# Tuning a minibinder against a DUF6933 protein

The target is a DUF6933 domain-containing protein from Nitrospirota.

Target sequence: MRIIHCTKKLLKELDVSLVEPDKIPQPTEGLGNWYANLLRIDRRKCLLFTNEKSLYTFLIPKVLKANLKNIEEEFLIHLSYNLQNEGFGLEVINKIMQEYQEIGFAKTSNRQVLGSMNEFAFQYEVLIEQKEGLENIRILELNKHINRTIMGALKYKYPIEALRNLLKSH

Starting binder: MAKKKTTLERAAERLLERLAELAKEYGPEVEERIASRLAGIDPGVSPPSFLIQLASIEQDARELAEEKKKR

This is the structural model for those sequences.
Amino acid sequence: MRIIHCTKKLLKELDVSLVEPDKIPQPTEGLGNWYANLLRIDRRKCLLFTNEKSLYTFLIPKVLKANLKNIEEEFLIHLSYNLQNEGFGLEVINKIMQEYQEIGFAKTSNRQVLGSMNEFAFQYEVLIEQKEGLENIRILELNKHINRTIMGALKYKYPIEALRNLLKSH
Amino acid sequence: MAKKKTTLERAAERLLERLAELAKEYGPEVEERIASRLAGIDPGVSPPSFLIQLASIEQDARELAEEKKKR
């Protein structure tokens, strides 16, 4: 089982049971757990997902109630889109997808991850405004760009580099 | 007793629904592209590989639909 730590704002939109803090797995292998927040950009709801270990991040734009009801499915679908767009091989992505066959939800706790997510949210807002709204963006290319941003919380400088280092572990 | 569907199986079902909606919305050229790509998927493919291939087909179909809109 892997965890999506959801902000209070996101939890208000979800109907999910929460895993208690003492039962949250701390996996040493793979990508591990994720953080999620609900944003409003260009007057539309968007989901921001950030990997706890690497700060690898992607945005799902223009989410509706049906998407929120199926947040686990949306997470896997969009993770696959973004990893394929990064050029990862099918065998690597296959192993990653197998990690998330069972997903639980929990409250957030890591303030450094949340701080980095706030930085990502600001960058998305600025970049989307520069493109004159969500209808004018290529979300997979924007996500690719965001993961090439220097993060103060990372020893590796870029989230994409941190992600690649996690995947090199055998 | 029926087995509970996994998250991967539910995600694949959502992508199949989206592919059907795209085919219906954008007409026969998009429909043919989707059908051709689906027929190319190995019947024995694992659930994660199936999801990955469906995601690729959806991106291909959306790009084709966008090209048609710009004409």
């Amino acid at each position: 089982m892997r965890i999506i730590h959801c902000t209070k704002k996101l939890l208000k939109e979800l109907d999910v049971s929460l895993v208690e803090p003492d039962k949250i797995p701390q996996p040493t292998e793979g990508l591990g757990n994720w953080y999620a927040n609900l944003l409003r950009i260009d007057r539309r709801k968007c989901l921001l997902f950030t990997n706890e270990k690497s700060l690898y991040t992607f945005l799902i734009p223009k989410v509706l109630k049906a998407n929120l009801k199926n947040i686990e499915e949306e997470f896997l679908i969009h993770l696959s889109y973004n990893l394929q767009n990064e050029g990862f091989g099918l065998e690597v992505i296959n192993k990653i997808m197998q990690e998330y066959q069972e997903i639980g939800f929990a409250k957030t706790s890591n303030r450094q991850v949340l701080g980095s997510m706030n930085e990502f949210a600001f960058q998305y807002e600025v970049l989307i405004e520069q493109k004159e709204g969500l209808e004018n963006i290529r979300i997979l290319e924007l996500n690719k760009h965001i993961n090439r941003t220097i993060m103060g919380a990372l020893k590796y400088k870029y989230p994409i580099e941190a992600l690649r280092n996690l995947l090199k572990s055998h | 007793m029926a087995k509970k569907k996994t998250t991967l199986e539910r995600a694949a079902e959502r992508l199949l629904e989206r592919l059907a909606e795209l085919a219906k919305e954008y007409g026969p050229e998009v429909e043919e592209r989707i059908a051709s790509r689906l027929a190319g998927i190995d019947p024995g493919v694992s659930p994660p590989s199936f999801l990955i291939q469906l995601a690729s087909i959806e991106q291909d179909a959306r790009e084709l639909a966008e090209e048609k809109k710009k004409r």

All structures and binding effects here are model predictions, and experiments might show something different.

## 1. I52V + Q59L

In the binder's third helix, I52 touches target Q84, I93, N94 and M97, while Q59 rests on target Y81. True or false: I52V + Q59L would boost affinity?

True, predicted affinity goes up, and this becomes the reference. V52 trades N94 and M97 for L90, and binder L51 picks up M97. L59 may suit Y81's aromatic ring better than a polar glutamine does.

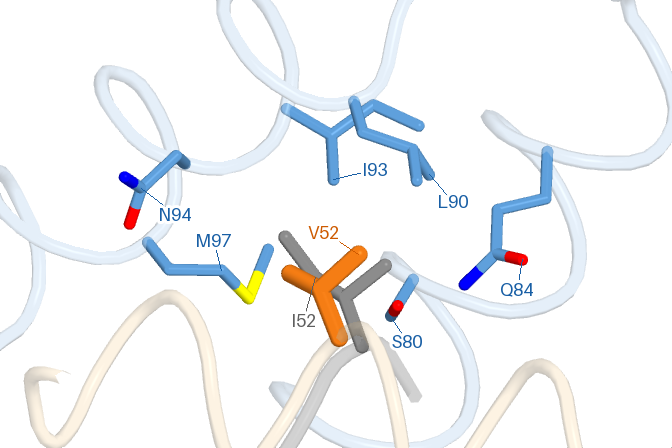
I52V near target Q84, L90, I93 and M97, with the old side chain gray, the new one orange and target residues blue. Throughout, dashed lines are the polar contacts of just the one model drawn; the discussion ignores those that don't recur across predictions.

## 2. L15T + E58K

L15, in the binder's first helix, touches target I77 and Y81; E58, in the third, hydrogen-bonds to Y81. Does the L15T + E58K variant hold on as well as the reference?

No, its predicted hold is far weaker. K58 keeps the hydrogen bond, but T15 hardly reaches either residue. Lost hydrophobic cover or the charge reversal could be responsible.

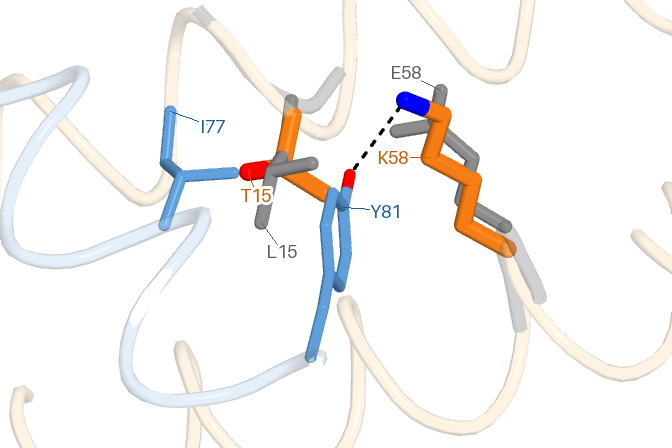
L15T + E58K beside target I77 and Y81.

## 3. S56V + E58L

Binder S56 grazes target Q84, and E58 both bonds to and lies against Y81. What's the predicted effect of S56V + E58L?

Negative, and strongly so. V56 adds no real contact, while L58 touches Y81 but cannot hydrogen-bond to it. That loss may matter, as may valine's poor fit with helices.

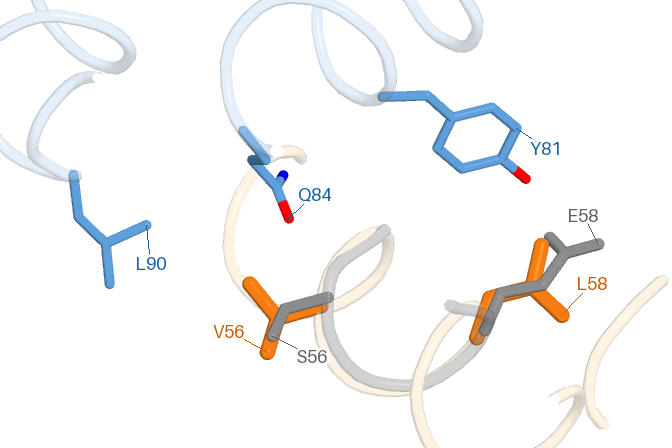
S56V + E58L near target Y81, Q84 and L90.

## 4. A11Y + E58V

A11, in the binder's first helix, sits against target E73 and I77; E58 bonds to Y81. With A11Y + E58V, would the binder hold on more firmly?

No, far less firmly in the model, which finds no reliable bound arrangement. Tyrosine may not fit where alanine did, and valine removes a hydrogen-bonding group.

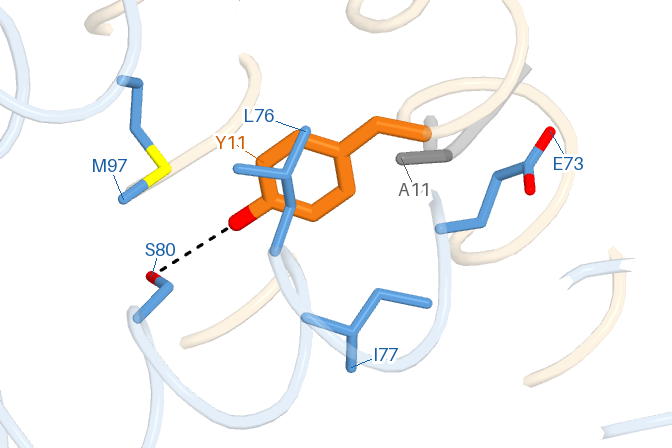
A11Y amid target E73, L76 and I77.

## 5. L15K + E58D

Binder L15 covers target I77 and Y81, and E58 bonds to Y81. True or false: L15K + E58D would raise affinity?

False; predicted affinity drops sharply. Both new residues hydrogen-bond to Y81, but position 15 loses its nonpolar contacts. As in step 2, polar bonds seem unable to make up for the leucine.

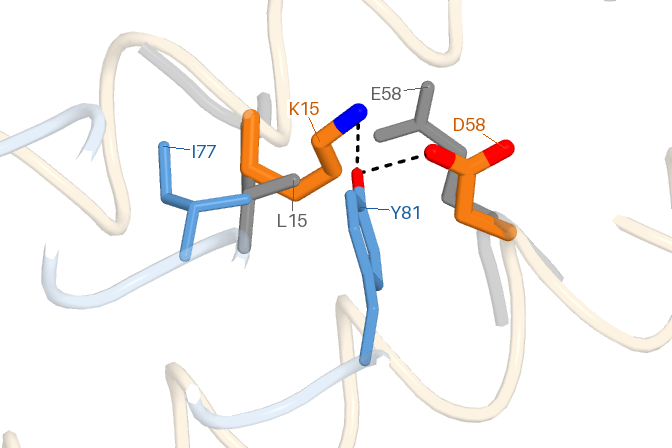
L15K + E58D beside target I77 and Y81.

## 6. T7A + R18H

In the binder's first helix, T7 touches target L76 and hydrogen-bonds to E72 and the Q101 backbone; R18 forms a salt bridge with E74. Does T7A + R18H hold on as well?

Yes, and even better by prediction, making it the new reference. A7 keeps only a backbone bond to Q101, H18 merely brushes I77 and Y81, and binder A11 gains L76. The contacts don't readily explain the gain, though alanine favors helices.

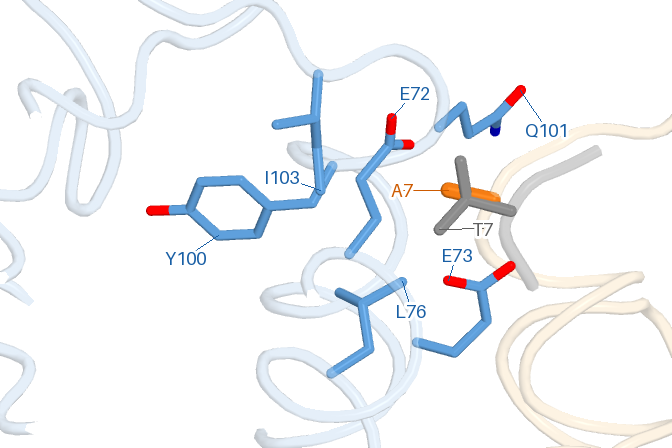
T7A near target E72, L76 and Q101.

## 7. L15Y + P48I

Binder L15 touches target I77 and Y81, while P48, in the third helix, meets N94 and Q98. How does L15Y + P48I affect predicted binding?

Negatively, by a wide margin. I48 adds M97 and Q101, but Y15 loses Y81 and binder A11 loses L76. The larger side chains may shift the fit, or proline's rigidity may be missed.

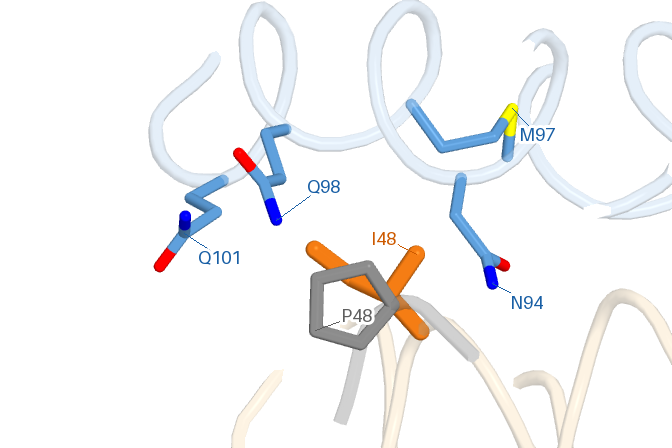
P48I against target N94, M97, Q98 and Q101.

## 8. A11H + E58W

Binder A11 now nestles against target E73, L76 and I77, and E58 still bonds to Y81. Would A11H + E58W give a firmer hold?

No, the predicted hold is much weaker, with no trustworthy complex. Crowding is plausible, since both changes add rings.

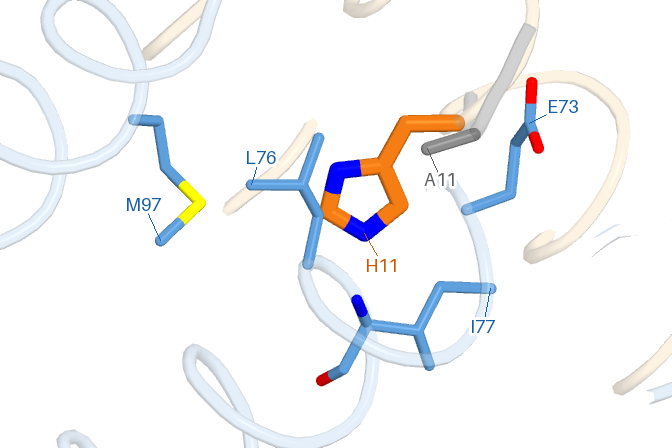
A11H amid target E73, L76 and I77.

## 9. S49G + L51Y

In the binder's third helix, S49 makes a backbone hydrogen bond to target N94, and L51 only skims L76, I77 and M97. True or false: S49G + L51Y would boost affinity?

False; computed affinity falls steeply. G49 keeps its bond, and Y51 gains contacts, including bonds to the L76 and I77 backbone. But binder A11 loses L76 and R14 loses I77, so tyrosine may displace the first helix. Glycine may also loosen the third.

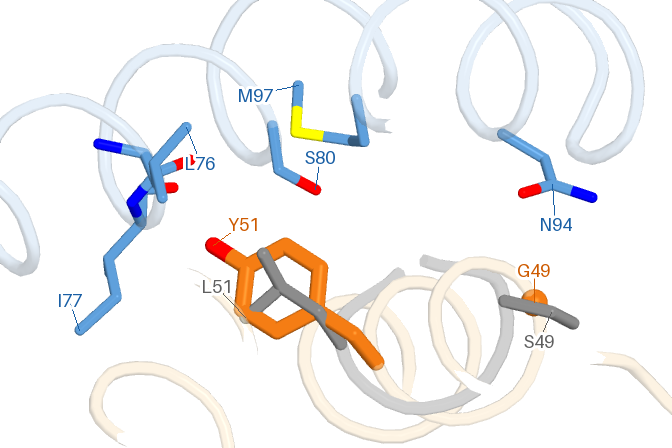
S49G + L51Y near target L76, I77, S80, N94 and M97.

## 10. R14K + L59R

R14, in the binder's first helix, touches target N70 and I77 and forms a salt bridge with E74; L59 rests on Y81. Does R14K + L59R hold on as well?

No, it is predicted to hold less well. K14 keeps only I77. R59 adds L140 and a hydrogen bond to N85, but binder E58 stops packing against Y81. The losses apparently outweigh the additions.

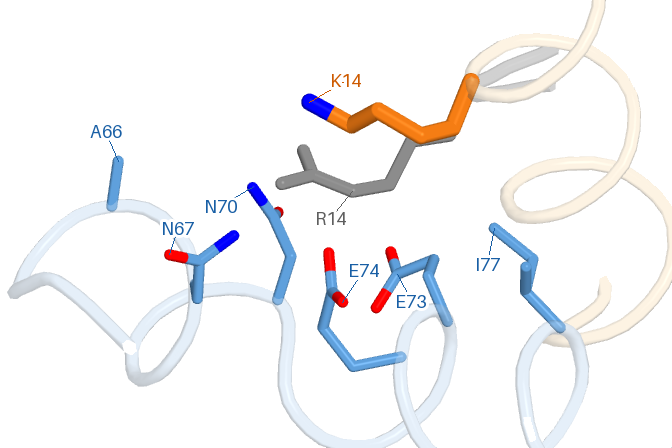
R14K near target N70, E74 and I77.

## 11. R14F + L15M

Binder R14 reaches target N70, E74 and I77, and L15 covers I77 and Y81. What's the modelled effect of R14F + L15M?

Negative. M15 keeps both of leucine's partners, while F14 touches N70 and E73 but gives up E74 and I77. A rigid ring may follow this surface poorly.

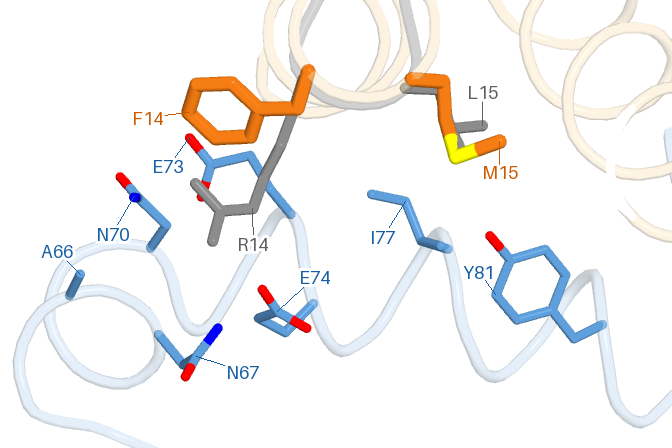
R14F + L15M near target N70, E73, E74, I77 and Y81.

## 12. L51Q + L59M

Binder L51 lightly brushes target L76, I77 and M97, and L59 lies on Y81. Would L51Q + L59M make the binder hold more firmly?

No, about as firmly as before in the model, so the reference stays. Q51 bonds to the L76 backbone, and M59 spreads over Y81, Q84 and N85. Both may be tolerated, or their effects may cancel.

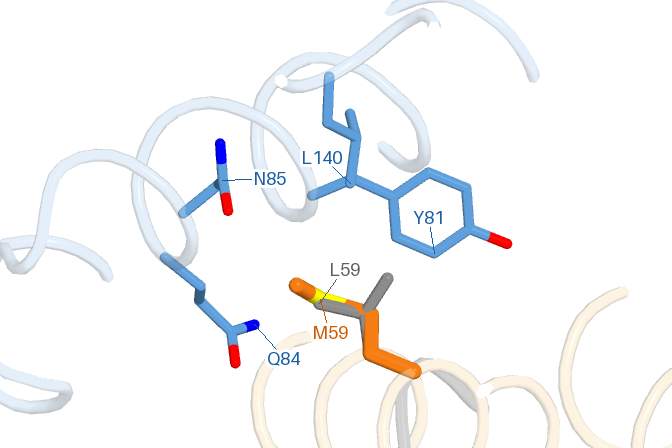
L59M beside target Y81, Q84 and N85.

## 13. A7M + L59V

Binder A7 has a backbone bond to target Q101, and L59 touches Y81. True or false: A7M + L59V would raise affinity?

False; predicted affinity goes far down. V59 keeps Y81, and M7 reaches E72, E73, L76, Q101 and I103. Yet binder L8 loses L76 and A11 loses I77, suggesting that methionine nudges the first helix out of place.

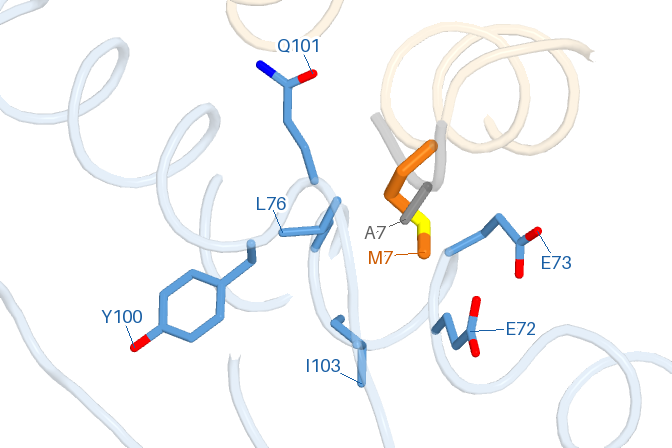
A7M among target E72, E73, L76, Q101 and I103.

## 14. R10F + A11L

In the binder's first helix, R10 forms salt bridges with target E72 and E73, and A11 touches E73, L76 and I77. Does R10F + A11L hold on as well?

No, it is predicted to do far worse, and the model cannot place it with confidence. Phenylalanine cannot pair with the glutamates, and leucine may overfill alanine's space.

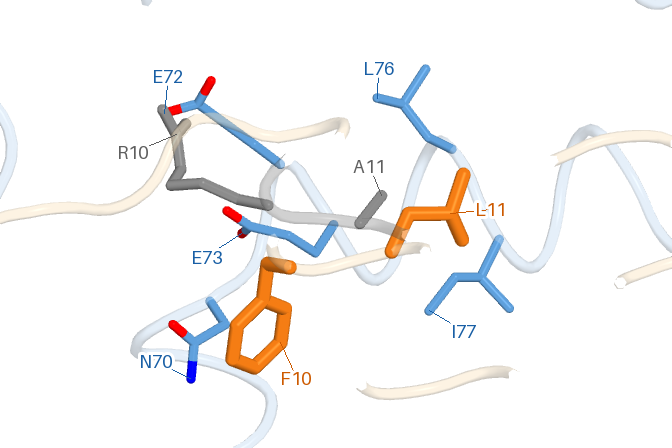
R10F + A11L near target E72, E73, L76 and I77.

## 15. A11W + E58L

Binder A11 fits against target E73, L76 and I77, while E58 bonds to Y81. What's the predicted effect of A11W + E58L?

Negative, heavily so, again without a dependable complex. E58L also fared badly in step 3, but the complex stayed well defined there, which points to tryptophan's bulk as an added problem.

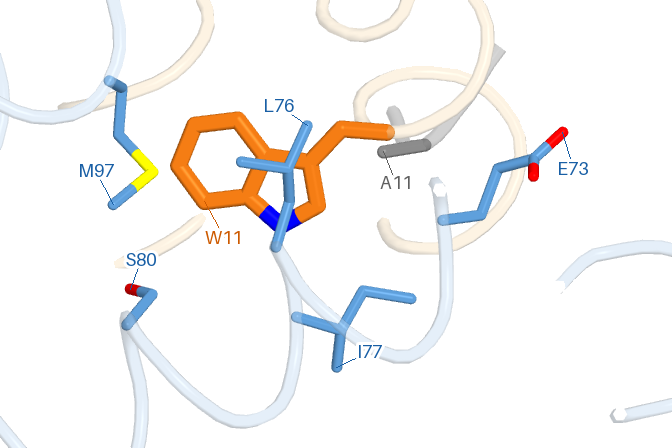
A11W amid target E73, L76, I77 and M97.

## 16. A7T + V52I

Binder A7 bonds to the backbone of target Q101, and V52 touches L90 and I93, with a backbone bond to Q84. Would restoring the starting residues, A7T + V52I, give a firmer hold?

No, a looser one is predicted. T7 regains E72 and L76, and I52 trades L90 for N94 and M97, while binder A11 loses L76. The smaller pair may let the helices settle better.

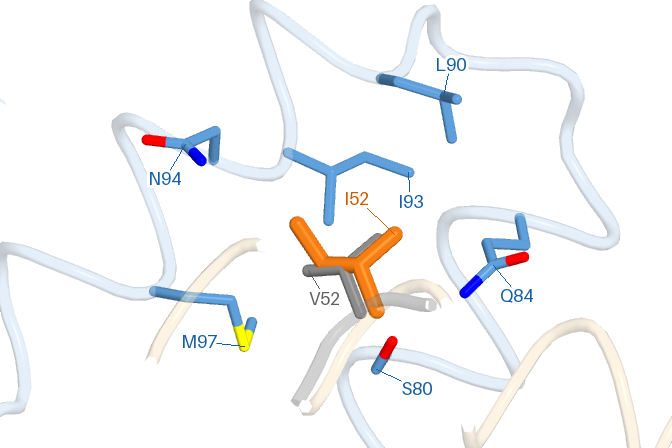
V52I near target L90, I93, N94 and M97.

## 17. R14M + L51V

Binder R14 touches target N70 and I77 and pairs with E74; L51 skims L76, I77 and M97. True or false: R14M + L51V would boost affinity?

True, predicted affinity rises, and both changes are kept. M14 gives up the salt bridge but lies along N70, E73 and I77, while V51 only grazes S80. Binder A7 gains E72 and P48 gains M97, so a flexible nonpolar chain and less bulk may improve the fit.

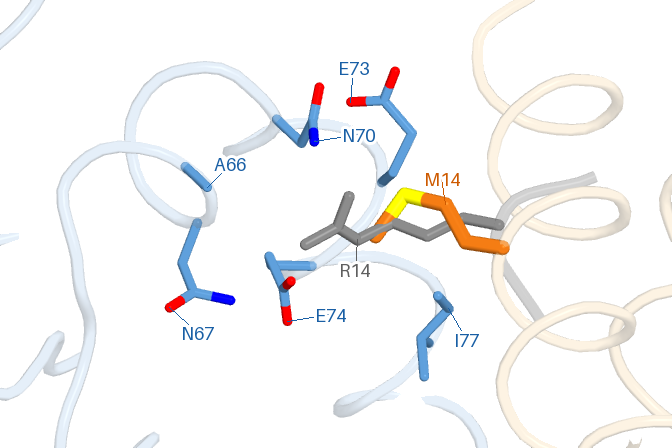
R14M beside target N70, E73, E74 and I77.

## What this target wants

The best design comes from step 17. It carries T7A + R14M + R18H + L51V + I52V + Q59L and is predicted to bind far better than the start, with a confidently modelled interface.

Final binder: MAKKKTALERAAEMLLEHLAELAKEYGPEVEERIASRLAGIDPGVSPPSFVVQLASIELDARELAEEKKKR

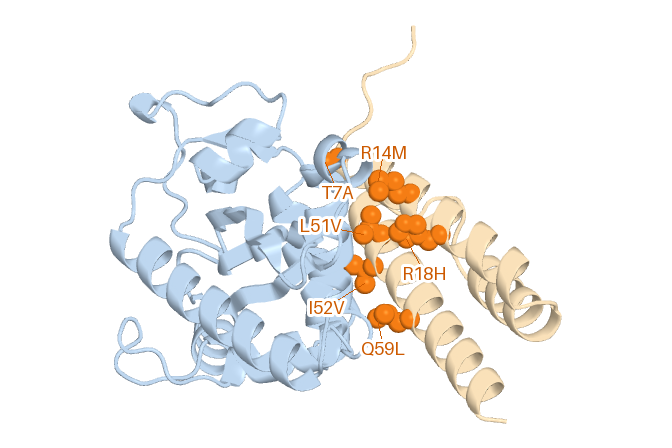
The final complex, with the target pale blue, the binder pale orange and side chains that differ from the start as orange spheres.

Changes always came in pairs, so single-position preferences are inferences. In the binder's first helix, the predictions favor alanine at 7 and 11, and nonpolar L8, M14 and L15 covering target L76, M97, I77 and Y81. R10 supplies a positive charge for target E72 and E73, whereas the salt bridges to E74 appear dispensable.

In the third helix, they favor compact valines at 51 and 52, the latter against target L90 and I93, with P48 on M97 and Q98. Target Y81 is surrounded by binder A55, a hydrogen-bonding E58 and leucine, or perhaps methionine, at 59. Binder E66 adds a salt bridge to target R138, though binder K70 puts a like charge nearby.

Above all, the predictions argue against enlarging position 11: every such variant lost its reliable binding arrangement. They also disfavor replacing L15 or E58 and adding bulk at 7 or 51, where extra contacts came at the expense of neighboring ones.